Substitutions in a minibinder against an SCP2 domain

The binder covers a largely helical, hydrophobic surface, rich in methionine, leucine and phenylalanine, on an SCP2 domain-containing protein from an Anaerolineaceae bacterium. The 86-residue minibinder lays its first helix along this surface, while its other two helices meet one edge. All structures and outcomes here are computed, not measured.

Target sequence: MTDFNTLINSLPGMVDAEDIKDLNGRIQFNLTGQGGGEWGVVLDDGKVSVNQGVMTQPQLTVKTSTEIAEKLLSGKVNPMMAFMTGKIKVSGDMALGMKLFNLLKQ

Starting binder, our initial working design: MSESDVTKEIARRLLKIVIRIIKYVLYLELARSYFPEEAEELIRKARENEDNPEIQEELERRLERFVERVMRKAEEDKRRREEEKR

Backbone model:
């Protein structure tokens, strides 16, 4: 059973500074279903902050269910196809969001 | 390995998955700009066949190749614009 509240709140401690050191952005995560919830995540030059609830002025908002999130994590569903079939919804300023993630290594 | 370390690794995977989805969404927006009819057909086929795993697997491969073509086209256009500025 995936505990998404614990998982998302662990993001500040997962810092591999080389992977996120130049990444900046405000991302809202909304998960429906059992164990779901709402969390705001801020990436600020190698630092990750997480706050429970709805953040102000997110640049990107990601919506899905805990069922789909578990399938994505276990590799049971392709992320591109989940998006194409409407199982994950991403909204906001996509060009700004991509600019903020441009510095991520492949 | 502690439960905290396992949790951090899973959280890192989730972040990378979300970033991949964001990139694919942006690539699809570019695809609609460069090849609108092909982009719409692929989206329609994915929606119409969401319960058919064999077709979904085929569409995954087609979509990945399509995105590669779109990105190649975008890079060529960027290089051409930079050459025209000189």
């Amino acid at each position: 059973m995936t505990d998404f509240n614990t998982l998302i709140n662990s993001l500040p401690g997962m810092v591999d500074a080389e992977d996120i050191k130049d990444l900046n952005g405000r991302i809202q995560f909304n998960l429906t279903g059992q164990g779901g919830g709402e969390w705001g995540v801020v990436l600020d030059d190698g630092k990750v902050s997480v706050n429970q609830g709805v953040m102000t002025q997110p640049q990107l908002t990601v919506k899905t269910s805990t069922e789909i999130a578990e399938k994505l994590l276990s590799g049971k569903v392709n992320p591109m196809m989940a998006f194409m079939t409407g199982k994950i919804k991403v909204s906001g300023d996509m060009a700004l969001g991509m600019k903020l993630f441009n510095l991520l290594k492949q | 390995m502690s439960e905290s370390d396992v949790t951090k690794e899973i959280a890192r995977r989730l972040l990378k998955i979300v970033i991949r989805i964001i990139k694919y969404v942006l690539y699809l927006e570019l695809a609609r700009s460069y090849f609108p009819e092909e982009a719409e057909e692929l989206i329609r086929k994915a929606r119409e066949n969401e319960d058919n795993p064999e077709i979904q697997e085929e569409l995954e491969r087609r979509l990945e190749r399509f995105v590669e073509r779109v990105m190649r086209k975008a890079e060529e256009d960027k290089r051409r614009r930079e050459e025209e500025k000189r």

Consider isoleucine 21 to tryptophan, at a first-helix position touching target Pro79, Phe83 and Ile88. Predicted binding worsens. The binder cannot be placed reliably, perhaps because the indole is too bulky.

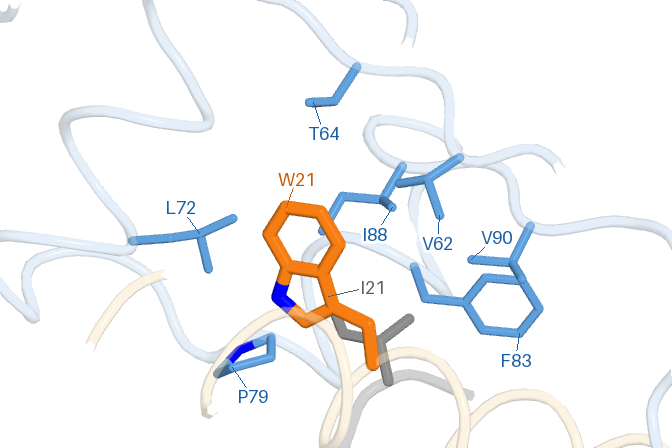
Isoleucine 21 to tryptophan near target Pro79, Phe83 and Ile88, with the old side chain gray, the new orange and target residues blue. Throughout, dashed lines are the polar contacts of just the one model drawn; only those that persist from model to model count as bonds in the text.

Methionine 1 to valine comes with arginine 12 to glutamate; the methionine has no stable contact, and the arginine grazes target Met14. According to the model, binding is essentially unaffected. Binder Glu12 meets target Leu7 and hydrogen-bonds to target Ser10, without evident benefit.

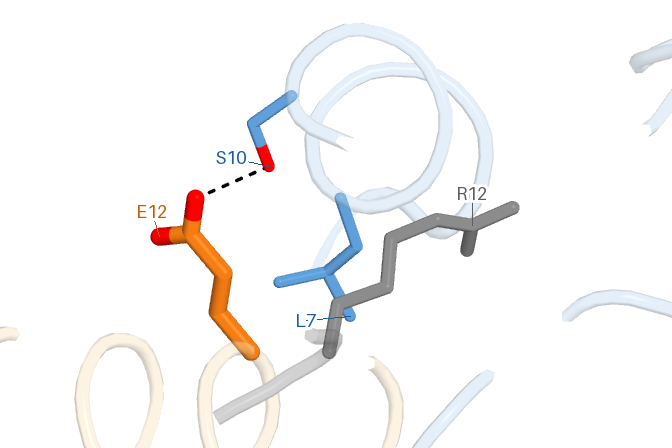
Arginine 12 to glutamate near target Leu7 and Ser10, with the old binder superimposed on the new pose.

Lysine 16 to asparagine, outside the interface, accompanies isoleucine 21 to threonine, beside target Pro79, Phe83 and Ile88. Predicted engagement is comparable to the working design's. Binder Asn16 brushes target Leu73 and the threonine finds target Leu72, so position 21 seems to tolerate something smaller.

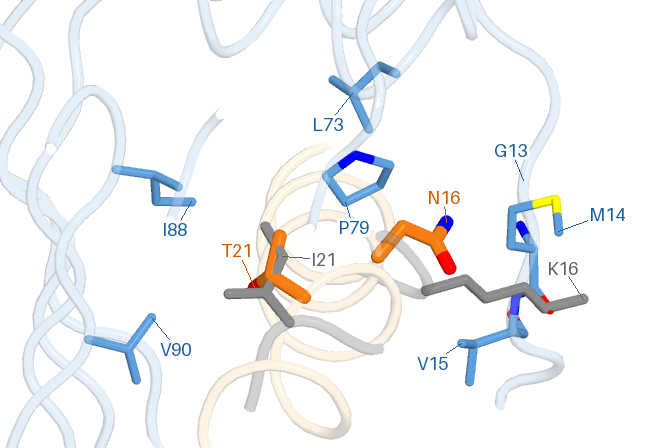
Lysine 16 to asparagine and isoleucine 21 to threonine, with target Leu73, Pro79 and Ile88.

Threonine 7 to proline and arginine 13 to serine replace residues that respectively skim target Thr6, Leu7 and Ser10 and rest on target Leu73. We'd expect binding on par with the working design's. The proline grazes target Val50 and the serine meets target Ile8, apparently an even trade.

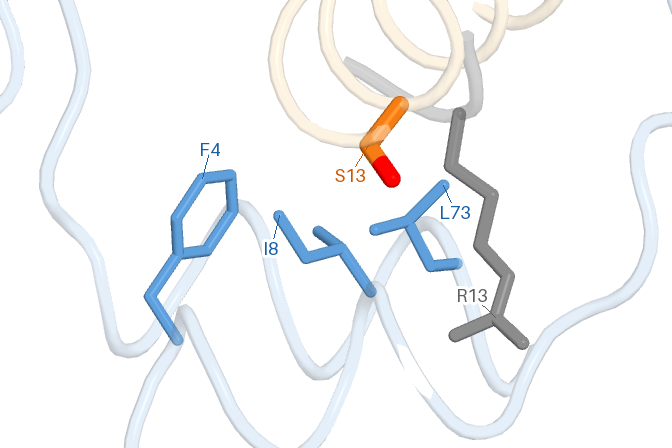
Arginine 13 to serine near target Phe4, Ile8 and Leu73, with the old binder superimposed.

Glutamate 29 to arginine alters a contact with target Met94, while valine 67 to phenylalanine enlarges a third-helix residue with no steady partner. Predicted binding is higher, and this becomes the working design. The arginine only brushes Met94, whereas the ring lies against target Met80 and Met84. Methionines pack well around aromatics, a plausible explanation, though the pair does not separate the two effects.

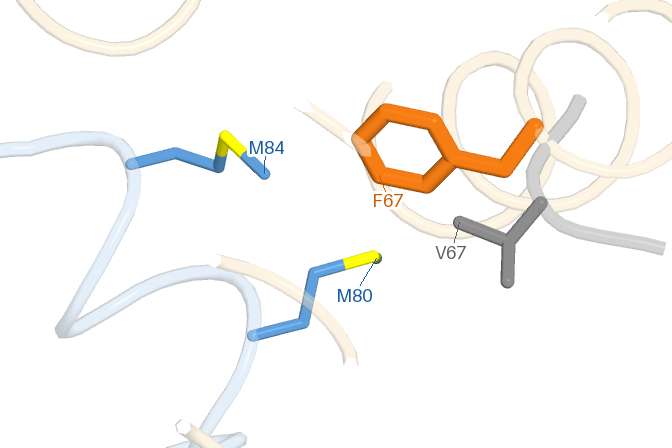
Valine 67 to phenylalanine beside target Met80 and Met84.

Take isoleucine 10 to methionine with leucine 63 to glutamine. The isoleucine now touches target Phe4, and the leucine target Met80, Met81 and Met84. Predicted binding worsens greatly, and no dependable pose emerges. An amide among methionines may be costly, but either substitution could be responsible.

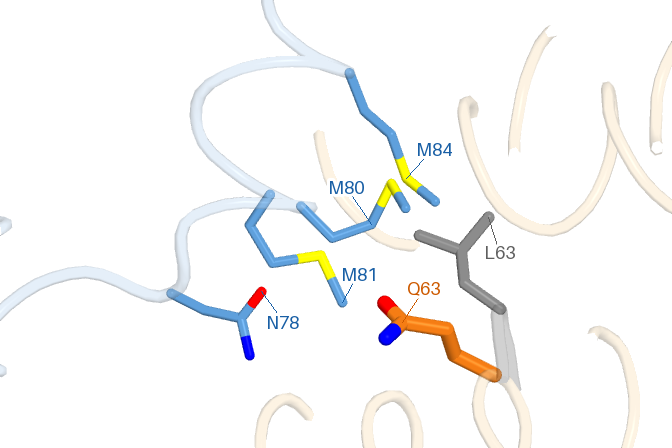
Leucine 63 to glutamine among target Met80, Met81 and Met84.

Isoleucine 10 to serine puts a small polar residue at that same contact with target Phe4. In the model, binding increases greatly, and the substitution is carried forward. The serine sits against target Leu7, binder Ala11 gains target Ser10 and Met14, and binder Arg13 hydrogen-bonds to the backbone of target Leu73. Less bulk may let the helix settle more favorably.

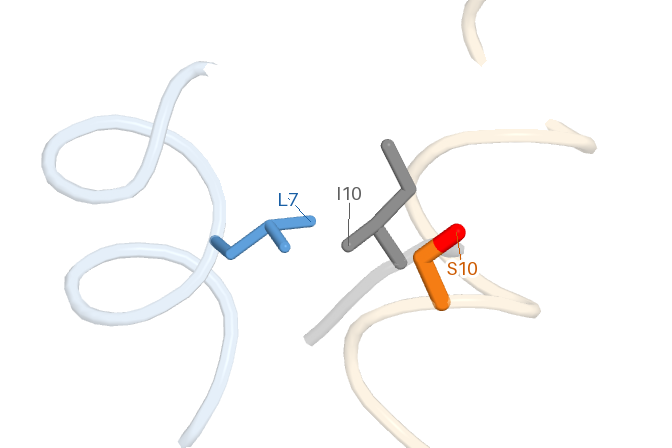
Isoleucine 10 to serine beside target Leu7, with the old binder superimposed.

Isoleucine 22 to leucine reshapes a side chain lying on target Gly97 and Leu100. Modelled engagement is about the same. Leucine keeps the Leu100 contact, probably because its size and hydrophobicity are so similar.

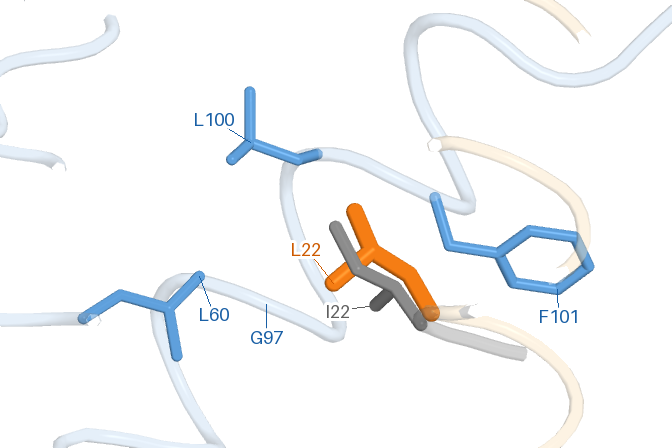
Isoleucine 22 to leucine near target Gly97 and Leu100.

Isoleucine 17 to valine shortens a residue touching target Leu72 and Leu73, and glutamate 50 to alanine removes a loop's salt bridge to target Lys87. We'd expect binding to match the working design's. Valine retains Leu72, while alanine meets target Thr85 and makes a backbone hydrogen bond to Lys87. The salt bridge looks dispensable.

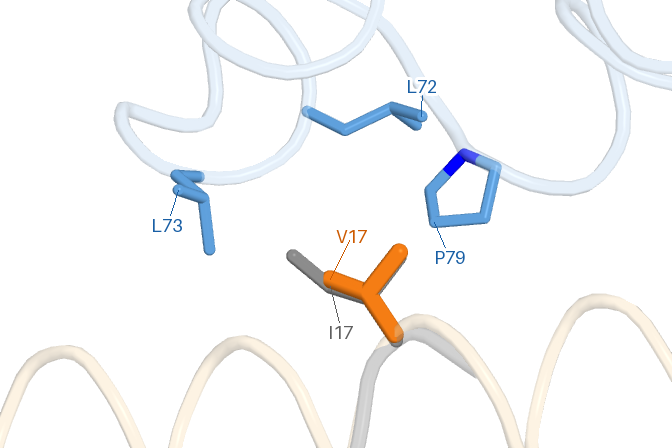
Isoleucine 17 to valine near target Leu72, Leu73 and Pro79.

Phenylalanine 67 to leucine takes the ring away from target Met80 and Met84. Predicted binding is much lower. Leucine scarcely reaches Met80 and loses Met84. Since valine also fell short, the ring's reach probably contributed to the earlier gain.

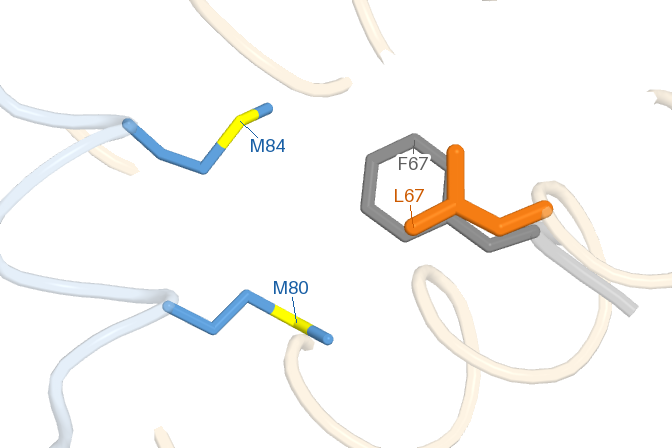
Phenylalanine 67 to leucine beside target Met80 and Met84.

Consider isoleucine 17 to valine, at target Leu72 and Leu73, with leucine 28 to phenylalanine, at target Phe83. The pair is predicted to worsen binding. Valine keeps Leu72 and the ring adds target Met84, but binder Arg47 loses its hydrogen bond to that residue's backbone. Valine was tolerated before, so I suspect crowding by the ring.

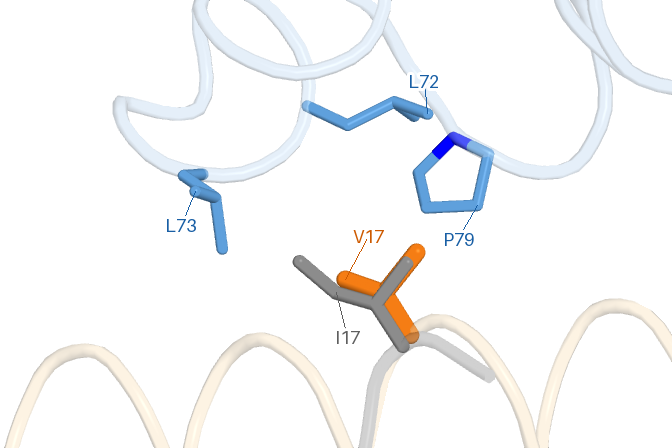
Isoleucine 17 to valine beside target Leu72, Leu73 and Pro79.

Arginine 12 to valine changes a residue now resting on target Met14, and tyrosine 24 to leucine one on target Met80 and Phe83. According to the model, binding decreases sharply. Leucine keeps both partners, but valine hardly reaches Met14, and the binder shifts. Either substitution could drive the movement.

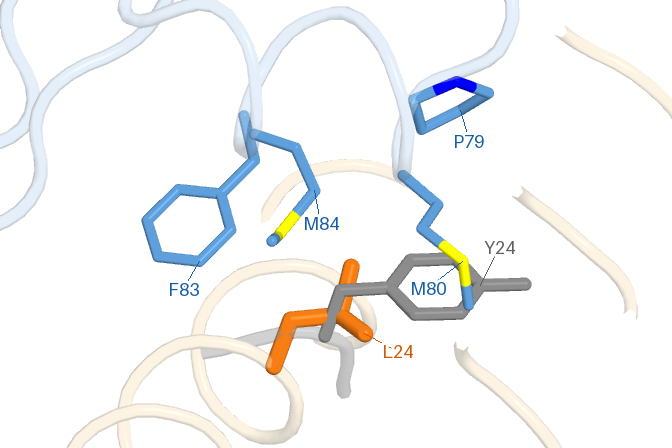
Tyrosine 24 to leucine near target Met80 and Phe83.

Arginine 12 to isoleucine changes that contact with target Met14 alone. Predicted engagement is greatly reduced. The binder moves, with isoleucine against target Val15, Ile20 and Val48, and binder Lys8, Ser10 and Ala11 lose contacts. A hydrophobic residue here may draw the helix into a poorer position.

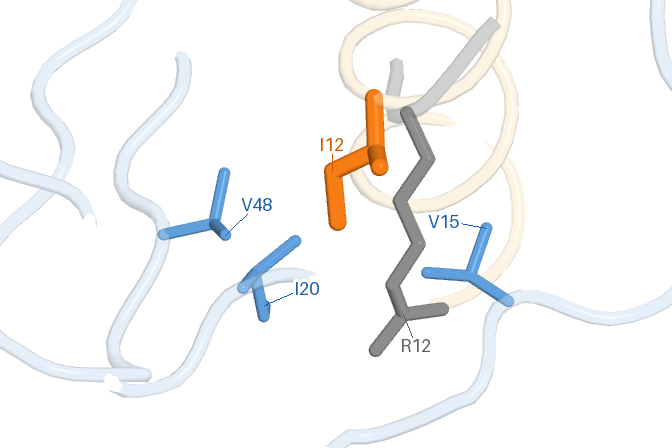
Arginine 12 to isoleucine near target Val15, Ile20 and Val48, with the old binder superimposed.

Alanine 11 to proline, against target Ser10 and Met14, comes with isoleucine 22 to leucine, against target Gly97 and Leu100. We'd expect far weaker binding. Proline touches target Leu7, Leu11 and Met14, and leucine target Leu60, Val90 and Gly97, but binder Arg12, Leu14 and Leu15 lose contacts. The leucine alone was neutral, so proline likely distorts the helix.

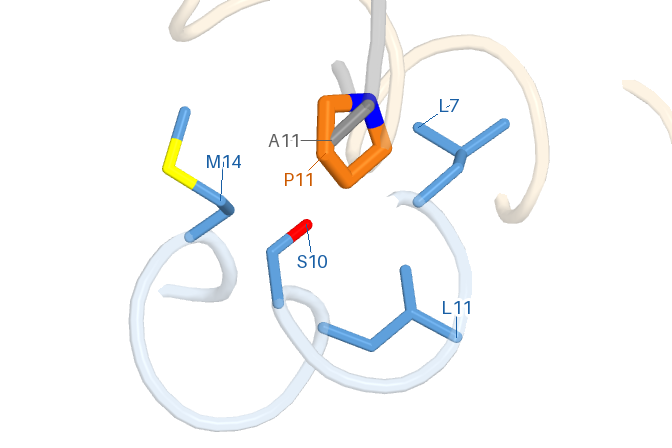
Alanine 11 to proline among target Leu7, Ser10, Leu11 and Met14.

Isoleucine 17 to valine, at target Leu72 and Leu73, is paired with glutamate 82 to arginine, outside the interface. Computed binding is steady. Valine again holds only Leu72 and arginine finds no partner, suggesting that neither change matters much.

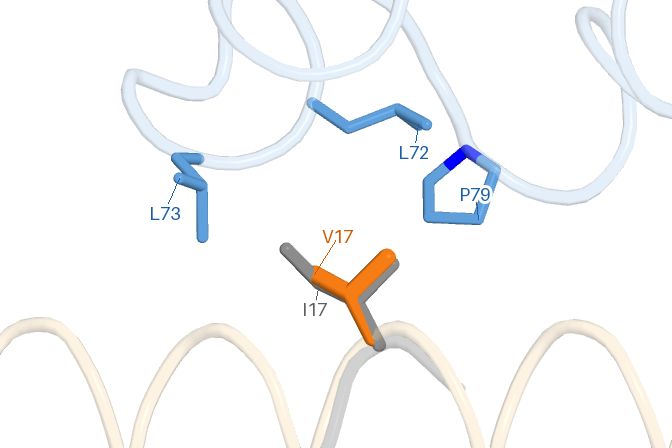
Isoleucine 17 to valine with target Leu72, Leu73 and Pro79.

Take isoleucine 21 to threonine, now at target Pro79 and Ile88, with glutamate 64 to arginine, at target Met80. Together they leave predicted binding about the same. Threonine meets target Phe83, Ile88 and Val90, and arginine keeps Met80, probably through its aliphatic stem.

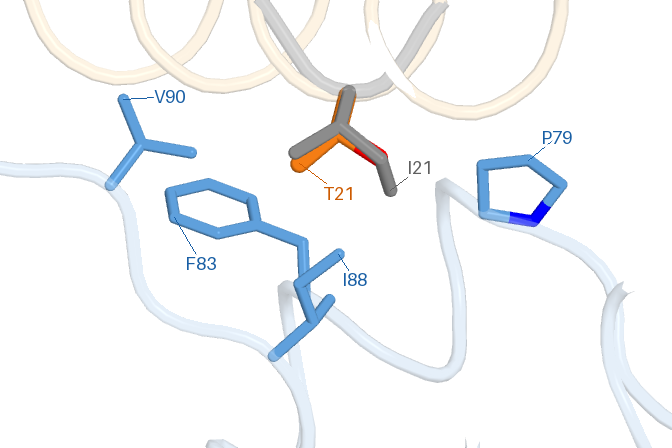
Isoleucine 21 to threonine among target Pro79, Phe83, Ile88 and Val90.

Isoleucine 22 to glutamine brings an amide to the contact with target Gly97 and Leu100. The model has binding decreasing greatly. Glutamine touches target Val90 and Gly97 but loses Leu100. Since leucine was tolerated, the likely cost is burying a polar group without a hydrogen-bond partner.

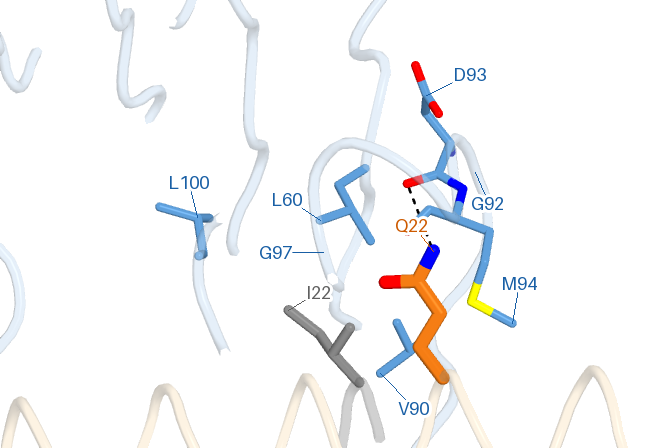
Isoleucine 22 to glutamine near target Val90, Gly97 and Leu100.

Lysine 23 to histidine replaces a flexible chain lying on target Phe101. Modelled engagement is reduced. Histidine touches target Phe101 and Leu104, while binder Ile19 loses its contact with Phe101. The rigid ring may disturb its neighbor's packing.

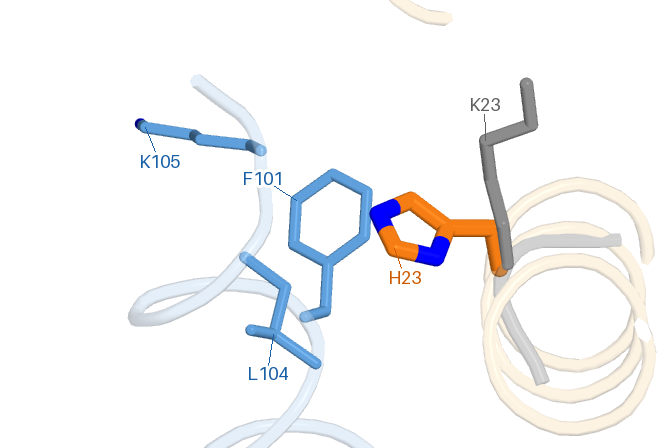
Lysine 23 to histidine near target Phe101, Leu104 and Lys105.

Arginine 12 to methionine puts a long, uncharged chain at the contact with target Met14. We'd expect much weaker binding than the working design's. Methionine goes to target Val48, the binder slides, and its Leu14 and Leu15 lose target Leu11 and Met14, respectively. This echoes isoleucine, pointing to hydrophobicity more than branching.

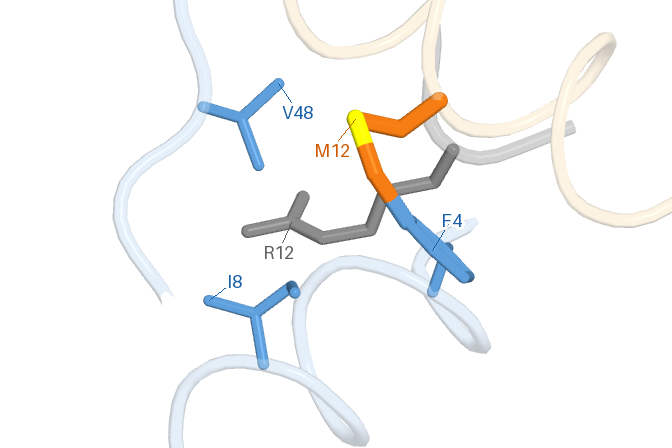
Arginine 12 to methionine near target Phe4, Ile8 and Val48, with the old binder superimposed.

The best design carries isoleucine 10 to serine, glutamate 29 to arginine and valine 67 to phenylalanine. Its interface is modelled with confidence, and it is predicted to bind far better than the start.

Final sequence: MSESDVTKESARRLLKIVIRIIKYVLYLRLARSYFPEEAEELIRKARENEDNPEIQEELERRLERFFERVMRKAEEDKRRREEEKR

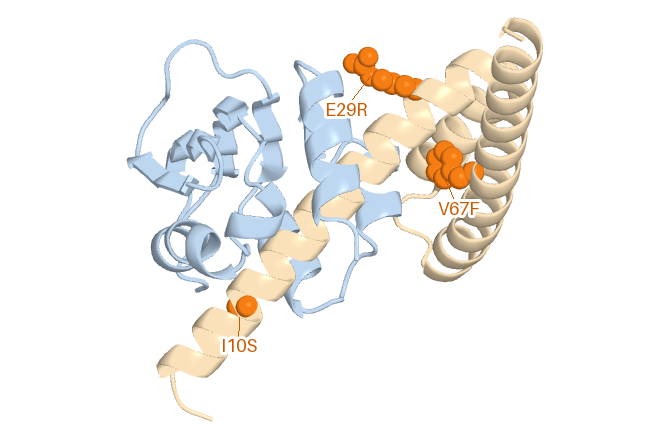
The final complex, with the target pale blue, the binder pale orange and substituted side chains as orange spheres.

The predictions favor a first helix with a hydrophobic face, formed by binder Leu14, Leu15, Ile17, Val18, Ile19, Ile21, Ile22, Val25 and Leu26. Position 22 prefers an aliphatic residue to an amide, while 17 and 21 tolerate smaller side chains. Position 10 does best with a small serine, and 12 appears to need a polar residue: arginine, or glutamate in the starting background. On the third helix, binder Phe67 and Leu63 cover the target's methionine patch, with the aromatic ring favored at 67.

The predictions disfavor tryptophan at 21, histidine at 23 and hydrophobic residues at 12. Paired substitutions also argue, less directly, against proline at 11, phenylalanine at 28 and glutamine at 63.